Scientist: The target is 30S ribosomal protein S6 alpha, from Mesangiospermae.

Target sequence: MAETLDFSSSLFEGGFGSDEDANSESVEEKEELQCPPGLRQYETMAVLRPDLTEDHRLQLTQKYEELLVAGGAMYVEVFNRGVIPLAYSIKKKNKAGETNNYLDGIYLLFTYFTKPDSINILEETLRADDDVIRSMTSKIRKRKY

Starting binder sequence: GLEAVLRRLRRRLEREYSDEDVDFFLVGVKASERISNFVRENPGGSPEDLERIIRARFREFIRSN

Predicted structure:
């Protein structure tokens, strides 16, 4: 019952039938079907002031969802990760010239597909927003995490 | 797991980059839907592969910030 080596060699030499099923484990079709033509997948994390009311946070969520859609984004989802303590405080100077130190933040994650050209406008808007302490956008690459 | 990879990455990255940037980036990794899905979908996955993915994200983060 130690004929496994011959079976393995035969399997590789044969090269059809069940081998395609084994190859289907790396099939990319499902992920490519979710990516609209001409768009790329992104995640944007925005850290909001922790002292916002729930109503104001919802208004900001809507503001950025609408900004994304206006820039051509599709399949926009928002995840509220809650209030998370920062290991290092962040100083943020508002438009009135006041500087505030933040030890926490409300973390919102936006996932979406959009044109790369639209990212600059989103990031500039986030950077200029007094209610946004910091942001980060990551391009999501399929097959190369 | 993910926490072990992040702890190792934090120690290495804080030697070359600001503590604020590294901390913010790593919280973002923990909050990422793509990273969470990858970990969930690859329970036997290599810590080295996960670290490689996260390092690639860090390089883009630093380049953009």
């Amino acid at each position: 019952m130690a004929e496994t080596l011959d079976f393995s060699s035969s399997l590789f030499e044969g090269g059809f039938g069940s081998d395609e099923d084994a190859n289907s484990e790396s099939v990319e079709e499902k992920e490519e079907l979710q990516c609209p033509p001409g768009l790329r997948q992104y995640e944007t994390m925005a850290v909001l002031r922790p002292d916002l009311t729930e109503d104001h946070r919802l208004q900001l969520t809507q503001k950025y969802e609408e900004l994304l859609v206006a820039g051509g984004a599709m399949y926009v989802e928002v995840f509220n990760r809650g209030v998370i303590p920062l290991a290092y405080s962040i100083k943020k100077k508002n438009k009135a010239g006041e500087t505030n130190n933040y030890l926490d933040g409300i973390y919102l994650l936006f996932t979406y597909f959009t044109k790369p050209d639209s990212i600059n406008i989103l990031e500039e808007t986030l950077r200029a927003d007094d209610d946004v302490i910091r942001s980060m956008t990551s391009k999501i690459r399929k097959r190369k995490y | 797991g993910l926490e072990a990879v992040l702890r190792r990455l934090r120690r290495r990255l804080e030697r070359e980059y600001s503590d604020e940037d590294v901390d913010f980036f790593l919280v973002g990794v923990k909050a990422s839907e793509r990273i969470s899905n990858f970990v969930r979908e690859n329970p036997g996955g290599s810590p080295e592969d996960l670290e490689r993915i996260i390092r690639a994200r860090f390089r883009e983060f630093i380049r953009s910030n």

Every structure and binding verdict here is computed rather than measured.

Does binding rise after the binder substitutions E20Y and F38M?

Colleague: No, it is predicted to fall, so the starting design remains the current lead. There, binder Glu20 rests against target Tyr88, and binder Phe38 against target Tyr145. The candidate has no reliable placement, which leaves the cause open.

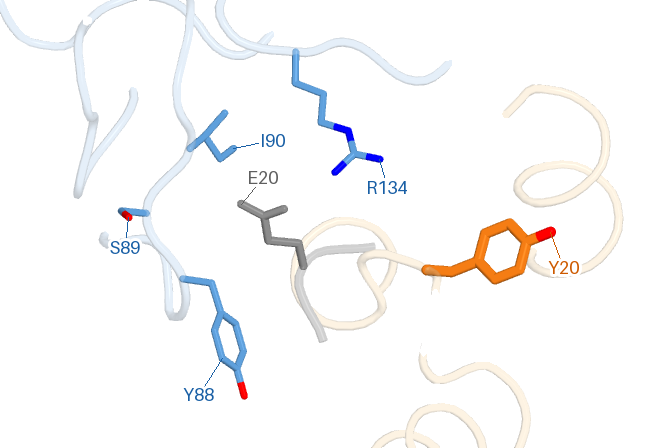
E20Y is overlaid on the earlier pose near target Tyr88 and Ile90, with the old side chain gray, the new one orange and target residues blue. Here and below, any dashes link polar atoms that lie close in one sampled model; the description keeps to bonds found in a majority of the models.

Scientist: Would you expect A31L with R34S to loosen the binder's hold?

Colleague: No, the predicted hold tightens greatly, and this becomes the current lead. Binder Leu31 keeps alanine's backbone hydrogen bond to target Arg81 and adds packing against Met45, Arg81, Ile84 and Tyr107. Binder Ser34 keeps arginine's contacts with target Glu43 and Ile140 and adds a hydrogen bond to Glu43. Covering a largely nonpolar patch and pairing with that acid may both help, although the binder shifts and gives up some packing elsewhere.

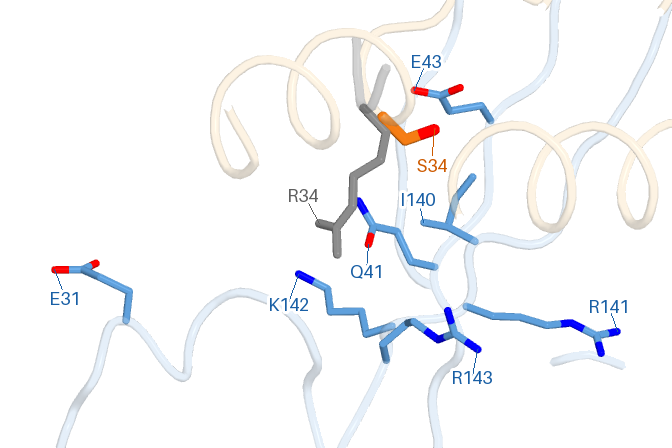
R34S is shown with target Glu43, Ile140 and their neighbors.

Scientist: Up, down, or flat: binding after G28M and E33D?

Colleague: Far down, by prediction. Binder Met28 presses on target Met45 and Met136, which glycine only grazes. But binder Asp33 loses glutamate's salt bridge to target Arg81 and its packing against Phe79, Leu109 and Thr111. It also puts a negative charge beside target Glu43, so repulsion may contribute.

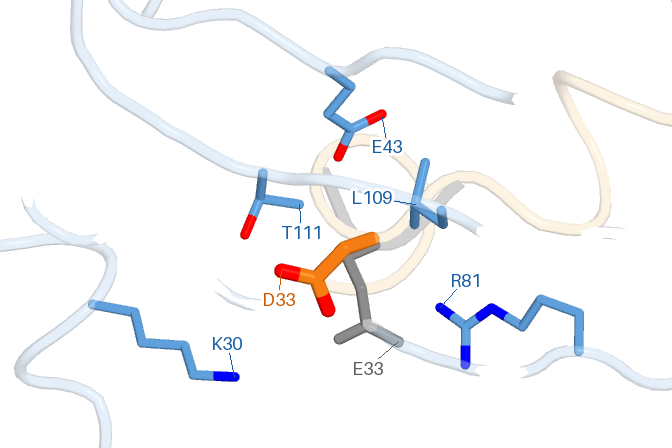
E33D is shown near target Glu43 and Arg81, with the old binder overlaid on the new pose.

Scientist: How would you tag the E20S, S34M candidate: better, worse or tie?

Colleague: Worse, by a large predicted margin. In the current lead, binder Glu20 hydrogen-bonds to the backbone of target Lys91, and binder Ser34 to target Glu43. Methionine lacks serine's hydroxyl, which might matter, but there is no dependable complex to inspect.

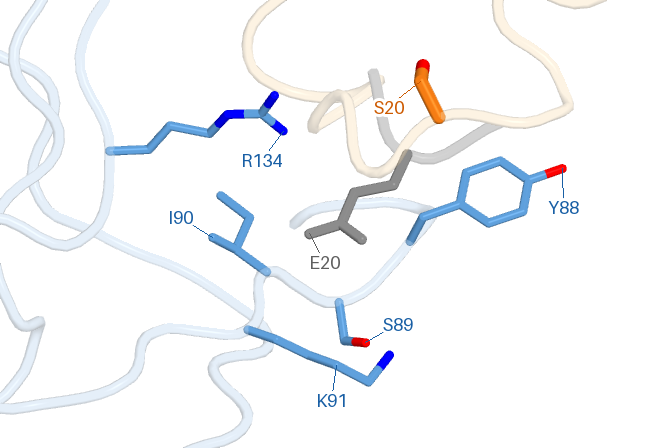
E20S is superimposed on the earlier pose near target Tyr88 and Lys91.

Scientist: Does binding rise with S32K and S34K?

Colleague: No, predicted binding falls steeply. Both binder serines hydrogen-bond to target Glu43, and with lysines the binder's position becomes uncertain. An opposite charge looks attractive beside glutamate, but a long lysine may not reproduce the geometry of a short hydroxyl side chain.

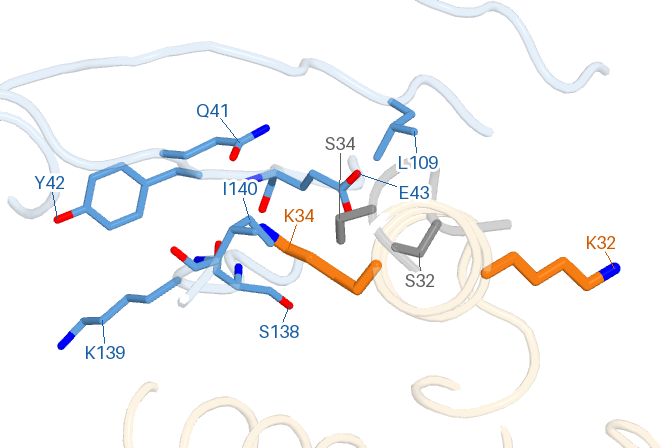
S32K and S34K are overlaid on the earlier pose around target Glu43 and Ile140.

Scientist: Would D19P and F38Y loosen the hold?

Colleague: No, they tighten it in the prediction, and both join the current lead. Binder Pro19 gives up aspartate's hydrogen bond to target Tyr88 but still lies against it, and binder Glu20 now packs there too. Neither residue at binder position 38 makes a lasting target contact. Proline may steady the start of its helix, though the contacts don't settle which substitution helps.

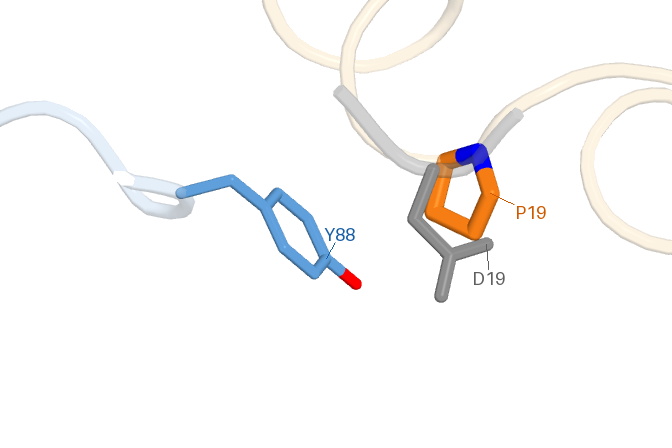
D19P is shown beside target Tyr88.

Scientist: Is binding up, down or flat after S34L and R57F?

Colleague: Sharply down in the prediction, with no trustworthy bound arrangement. Target Glu43 normally receives hydrogen bonds from binder Ser34 and a salt bridge from binder Arg57. Nonpolar replacements probably leave that acid short of partners.

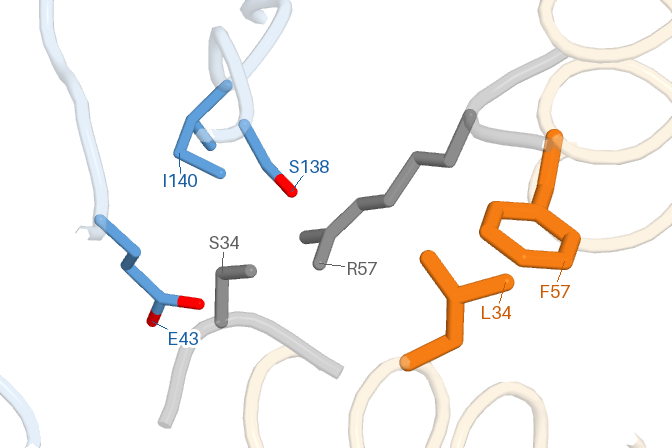
S34L and R57F are placed on the earlier pose near target Glu43, Ser138 and Ile140.

Scientist: Better, worse or tie for F25Y with L31A?

Colleague: Much worse, as modelled. Binder Tyr25 meets target Met136 just as phenylalanine does. Binder Ala31 still touches target Arg81 but no longer reaches Met45, Ile84 or Tyr107, and binder Glu33 slips off target Leu109 and Thr111. Lost packing is a plausible cause, though the added hydroxyl may also carry a cost.

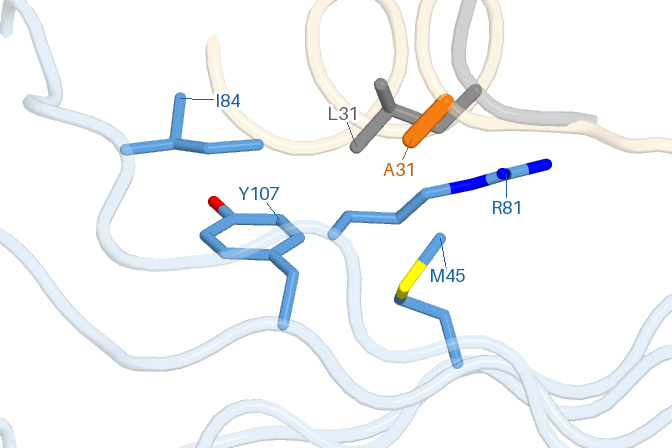
L31A is shown with target Met45, Arg81, Ile84 and Tyr107.

Scientist: Do E20D and E33Q raise binding?

Colleague: No, computed binding drops a long way, and the binder cannot be placed with confidence. Glutamine cannot make binder Glu33's salt bridge to target Arg81, while aspartate shortens the side chain resting on target Tyr88. Either change could contribute.

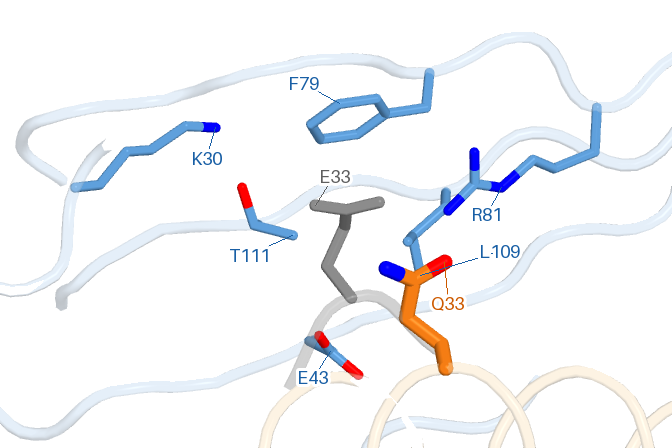
E33Q is overlaid on the earlier pose near target Phe79, Arg81 and Leu109.

Scientist: Would you expect a looser hold from E33P with R57D?

Colleague: Yes, a far looser one is predicted. Of glutamate's contacts, binder Pro33 retains only target Leu109. Binder Asp57 loses the salt bridge to target Glu43 and the packing against Ser138. Reversing a charge near an acid is probably unfavorable, but this pair cannot apportion the damage.

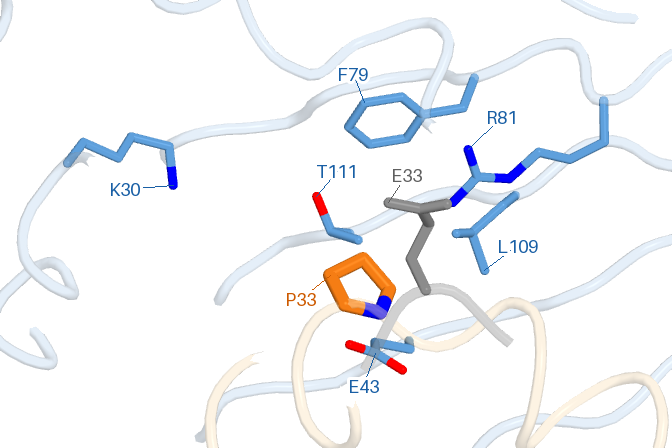
E33P is shown with target Glu43, Phe79, Arg81 and Leu109.

Scientist: Up, down or flat with F24R and S34T?

Colleague: Down heavily, according to the model. Binder Phe24 nestles among target Val47, Arg134, Ser135 and Met136. The candidate sits in a different arrangement, with its Arg24 on target Ile84 and its Thr34 on target Tyr88. A positive charge may be unwelcome in a partly nonpolar site that already contains an arginine.

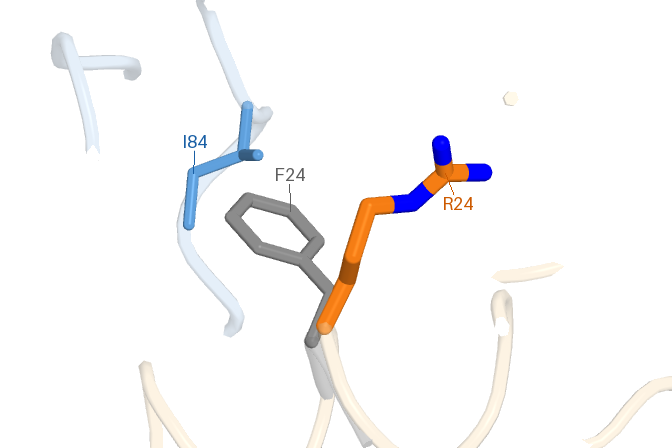
F24R is shown near target Ile84, with the old binder superimposed on the new pose.

Scientist: Which tag fits E33Y with R57Q: better, worse or tie?

Colleague: Worse, by a wide computed margin. The substitutions remove the binder charges that pair with target Arg81 and Glu43. Losing both may be costly, but no credible complex emerges to confirm it.

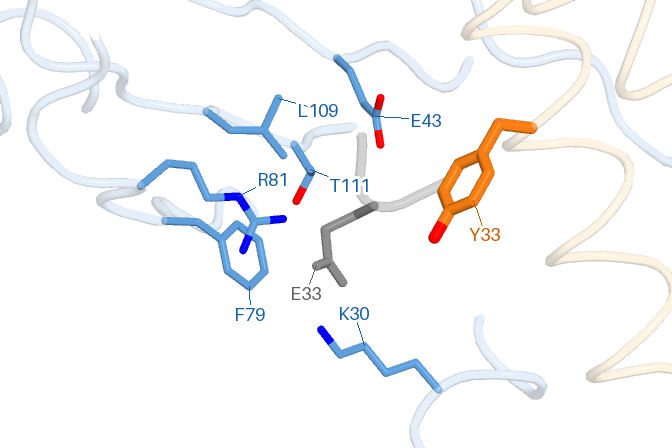
E33Y is placed on the earlier pose near target Glu43, Phe79 and Arg81.

Scientist: Does binding rise after E20D and R57M?

Colleague: No, it is expected to fall. Binder Asp20 still touches target Tyr88, whereas binder Met57 merely brushes target Ser138 and cannot form the salt bridge to Glu43. Binder Ser34 and Asp23 also lose hydrogen bonds, to target Glu43 and Ala87 respectively. The weakened polar network seems the likelier cause.

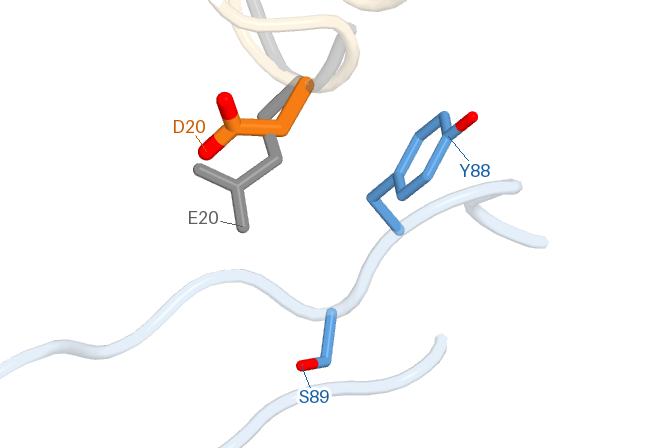
E20D is shown beside target Tyr88 and Ser89.

Scientist: Would P19D and L31A, both returns to starting residues, loosen the hold?

Colleague: Yes, the modelled hold loosens. Binder Asp19 stays against target Tyr88, though binder Glu20 leaves it. Binder Ala31 keeps target Met45 and the hydrogen bond to Arg81, but loses the packing on Arg81, Ile84 and Tyr107. This again suggests that alanine is too small for the patch.

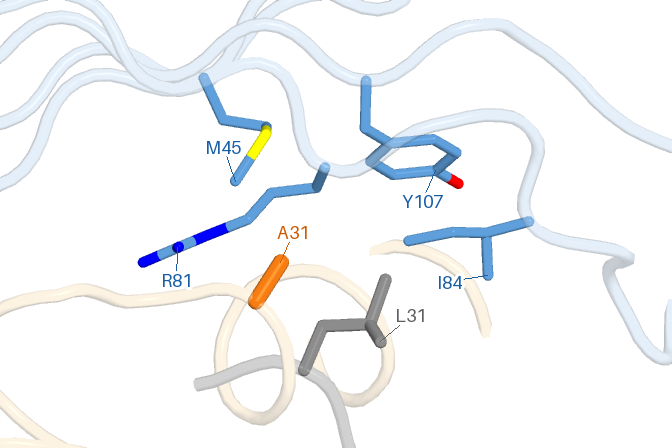
L31A appears among target Met45, Arg81, Ile84 and Tyr107.

Scientist: And after E41R and N42Q: up, down or flat?

Colleague: About flat in the prediction, so neither is kept. Binder Arg41 gains a salt bridge to target Glu32, while binder position 42 has no stable contact before or after. Binder Asp23 loses its hydrogen bond to target Ala87. An extra charge pair need not improve an interface.

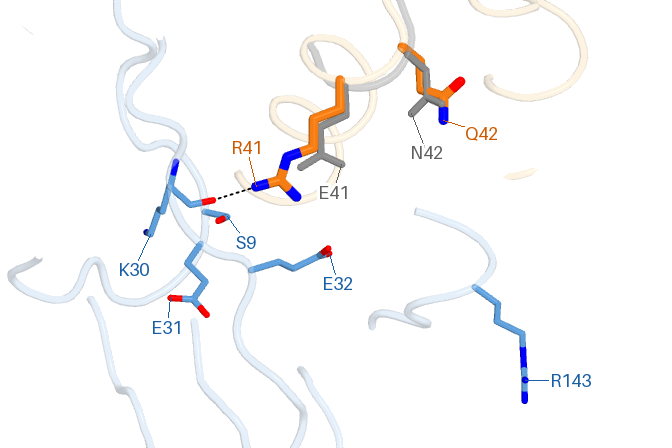
E41R and N42Q are shown with target Lys30, Glu31, Glu32 and Arg143.

Scientist: Is V27E with L31D better, worse or a tie?

Colleague: Worse, as predicted. Binder Glu27 keeps valine's contact with target Tyr107 and adds Ile84, but binder Asp31 retains only target Arg81. Acids probably suit this largely nonpolar surface poorly, since burying a charge means stripping away its water.

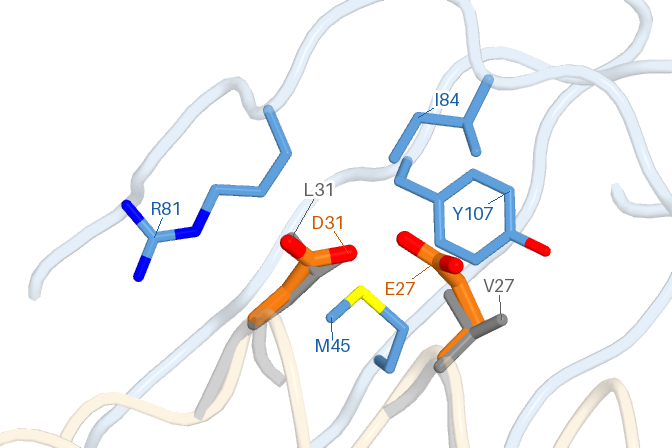
L31D and V27E are shown with target Met45, Arg81, Ile84 and Tyr107.

Scientist: Does binding rise with F24L and E33P?

Colleague: Yes, predicted binding rises greatly, making this the current lead. Binder Leu24 keeps target Val47 and Arg134, trades Ser135 and Met136 for Ile90, and gains a backbone hydrogen bond to Tyr107. Binder Pro33 gives up the salt bridge to target Arg81 but fits against Glu43, Phe79 and Leu109. As the binder shifts, its Phe61 gains target Met45 and Arg134, and its Asn65 also reaches Arg134.

Scientist: How does that square with the earlier proline candidate?

Colleague: That one also replaces binder Arg57 and lacks Leu24, so the accompanying substitution matters. The Glu33 salt bridge appears dispensable here, but neither substitution can take sole credit.

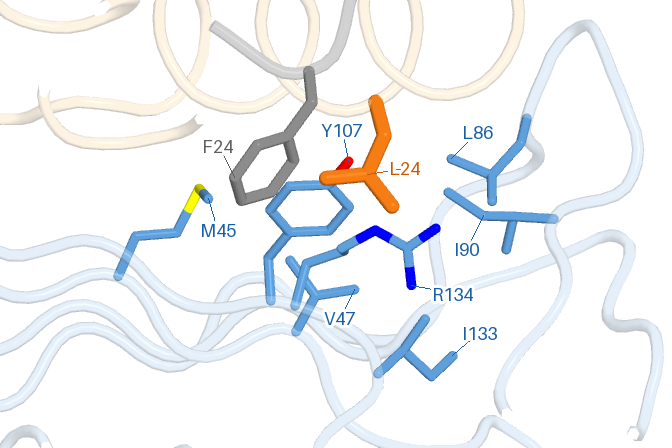
F24L is shown among target Val47, Ile90, Tyr107 and Arg134.

Scientist: Would F25I and S32W loosen the hold?

Colleague: Yes, severely in the prediction, leaving no convincing placement. In the current lead, binder Phe25 lies against target Met136 and binder Ser32 hydrogen-bonds to target Glu43. Tryptophan may crowd that polar site, and isoleucine may not reproduce the ring's packing.

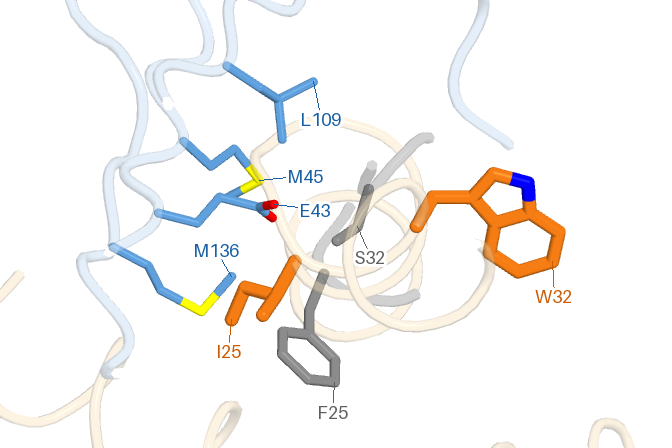
S32W and F25I are overlaid on the earlier pose near target Glu43 and Met136.

Scientist: Which design is best overall?

Colleague: The one carrying D19P, F24L, A31L, E33P, R34S and F38Y. It is predicted to bind far better than the start, with a confidently modelled interface.

Final sequence: GLEAVLRRLRRRLEREYSPEDVDLFLVGVKLSPSISNYVRENPGGSPEDLERIIRARFREFIRSN

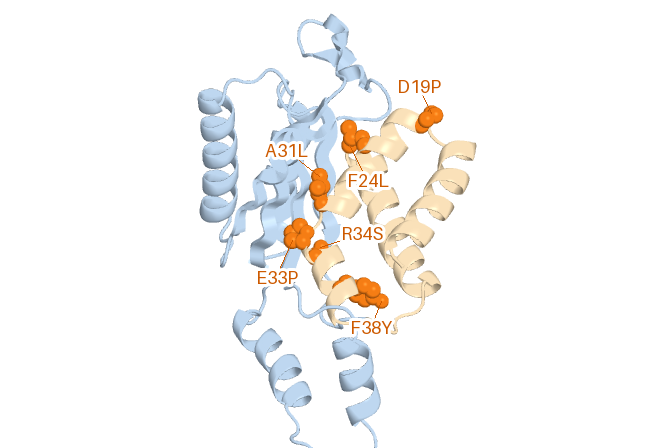
The whole final complex shows the target in pale blue and the binder in pale orange, with side chains that differ from the start as orange spheres.

Scientist: So what does this target want from a binder?

Colleague: The predictions favor nonpolar side chains along the target's strands. Binder Leu31 covers target Ile84 and Tyr107, binder Leu24 meets target Val47, binder Pro33 meets target Phe79 and Leu109, and binder Phe25 and Phe61 rest on target Met136. They also favor polar partners for target Glu43: small hydroxyl side chains at binder positions 32 and 34, and arginine at 57. Around these, binder Pro19 and Glu20 lie against target Tyr88, binder Asp21 pairs with target Arg134, and binder Tyr38 touches target Tyr145.

Because the substitutions come in pairs, preferences at single positions are inferences. With that caution, the predictions argue against alanine or an acid at binder position 31, a positive charge at 24, larger replacements for the serines at 32 and 34, and giving up the arginine at 57.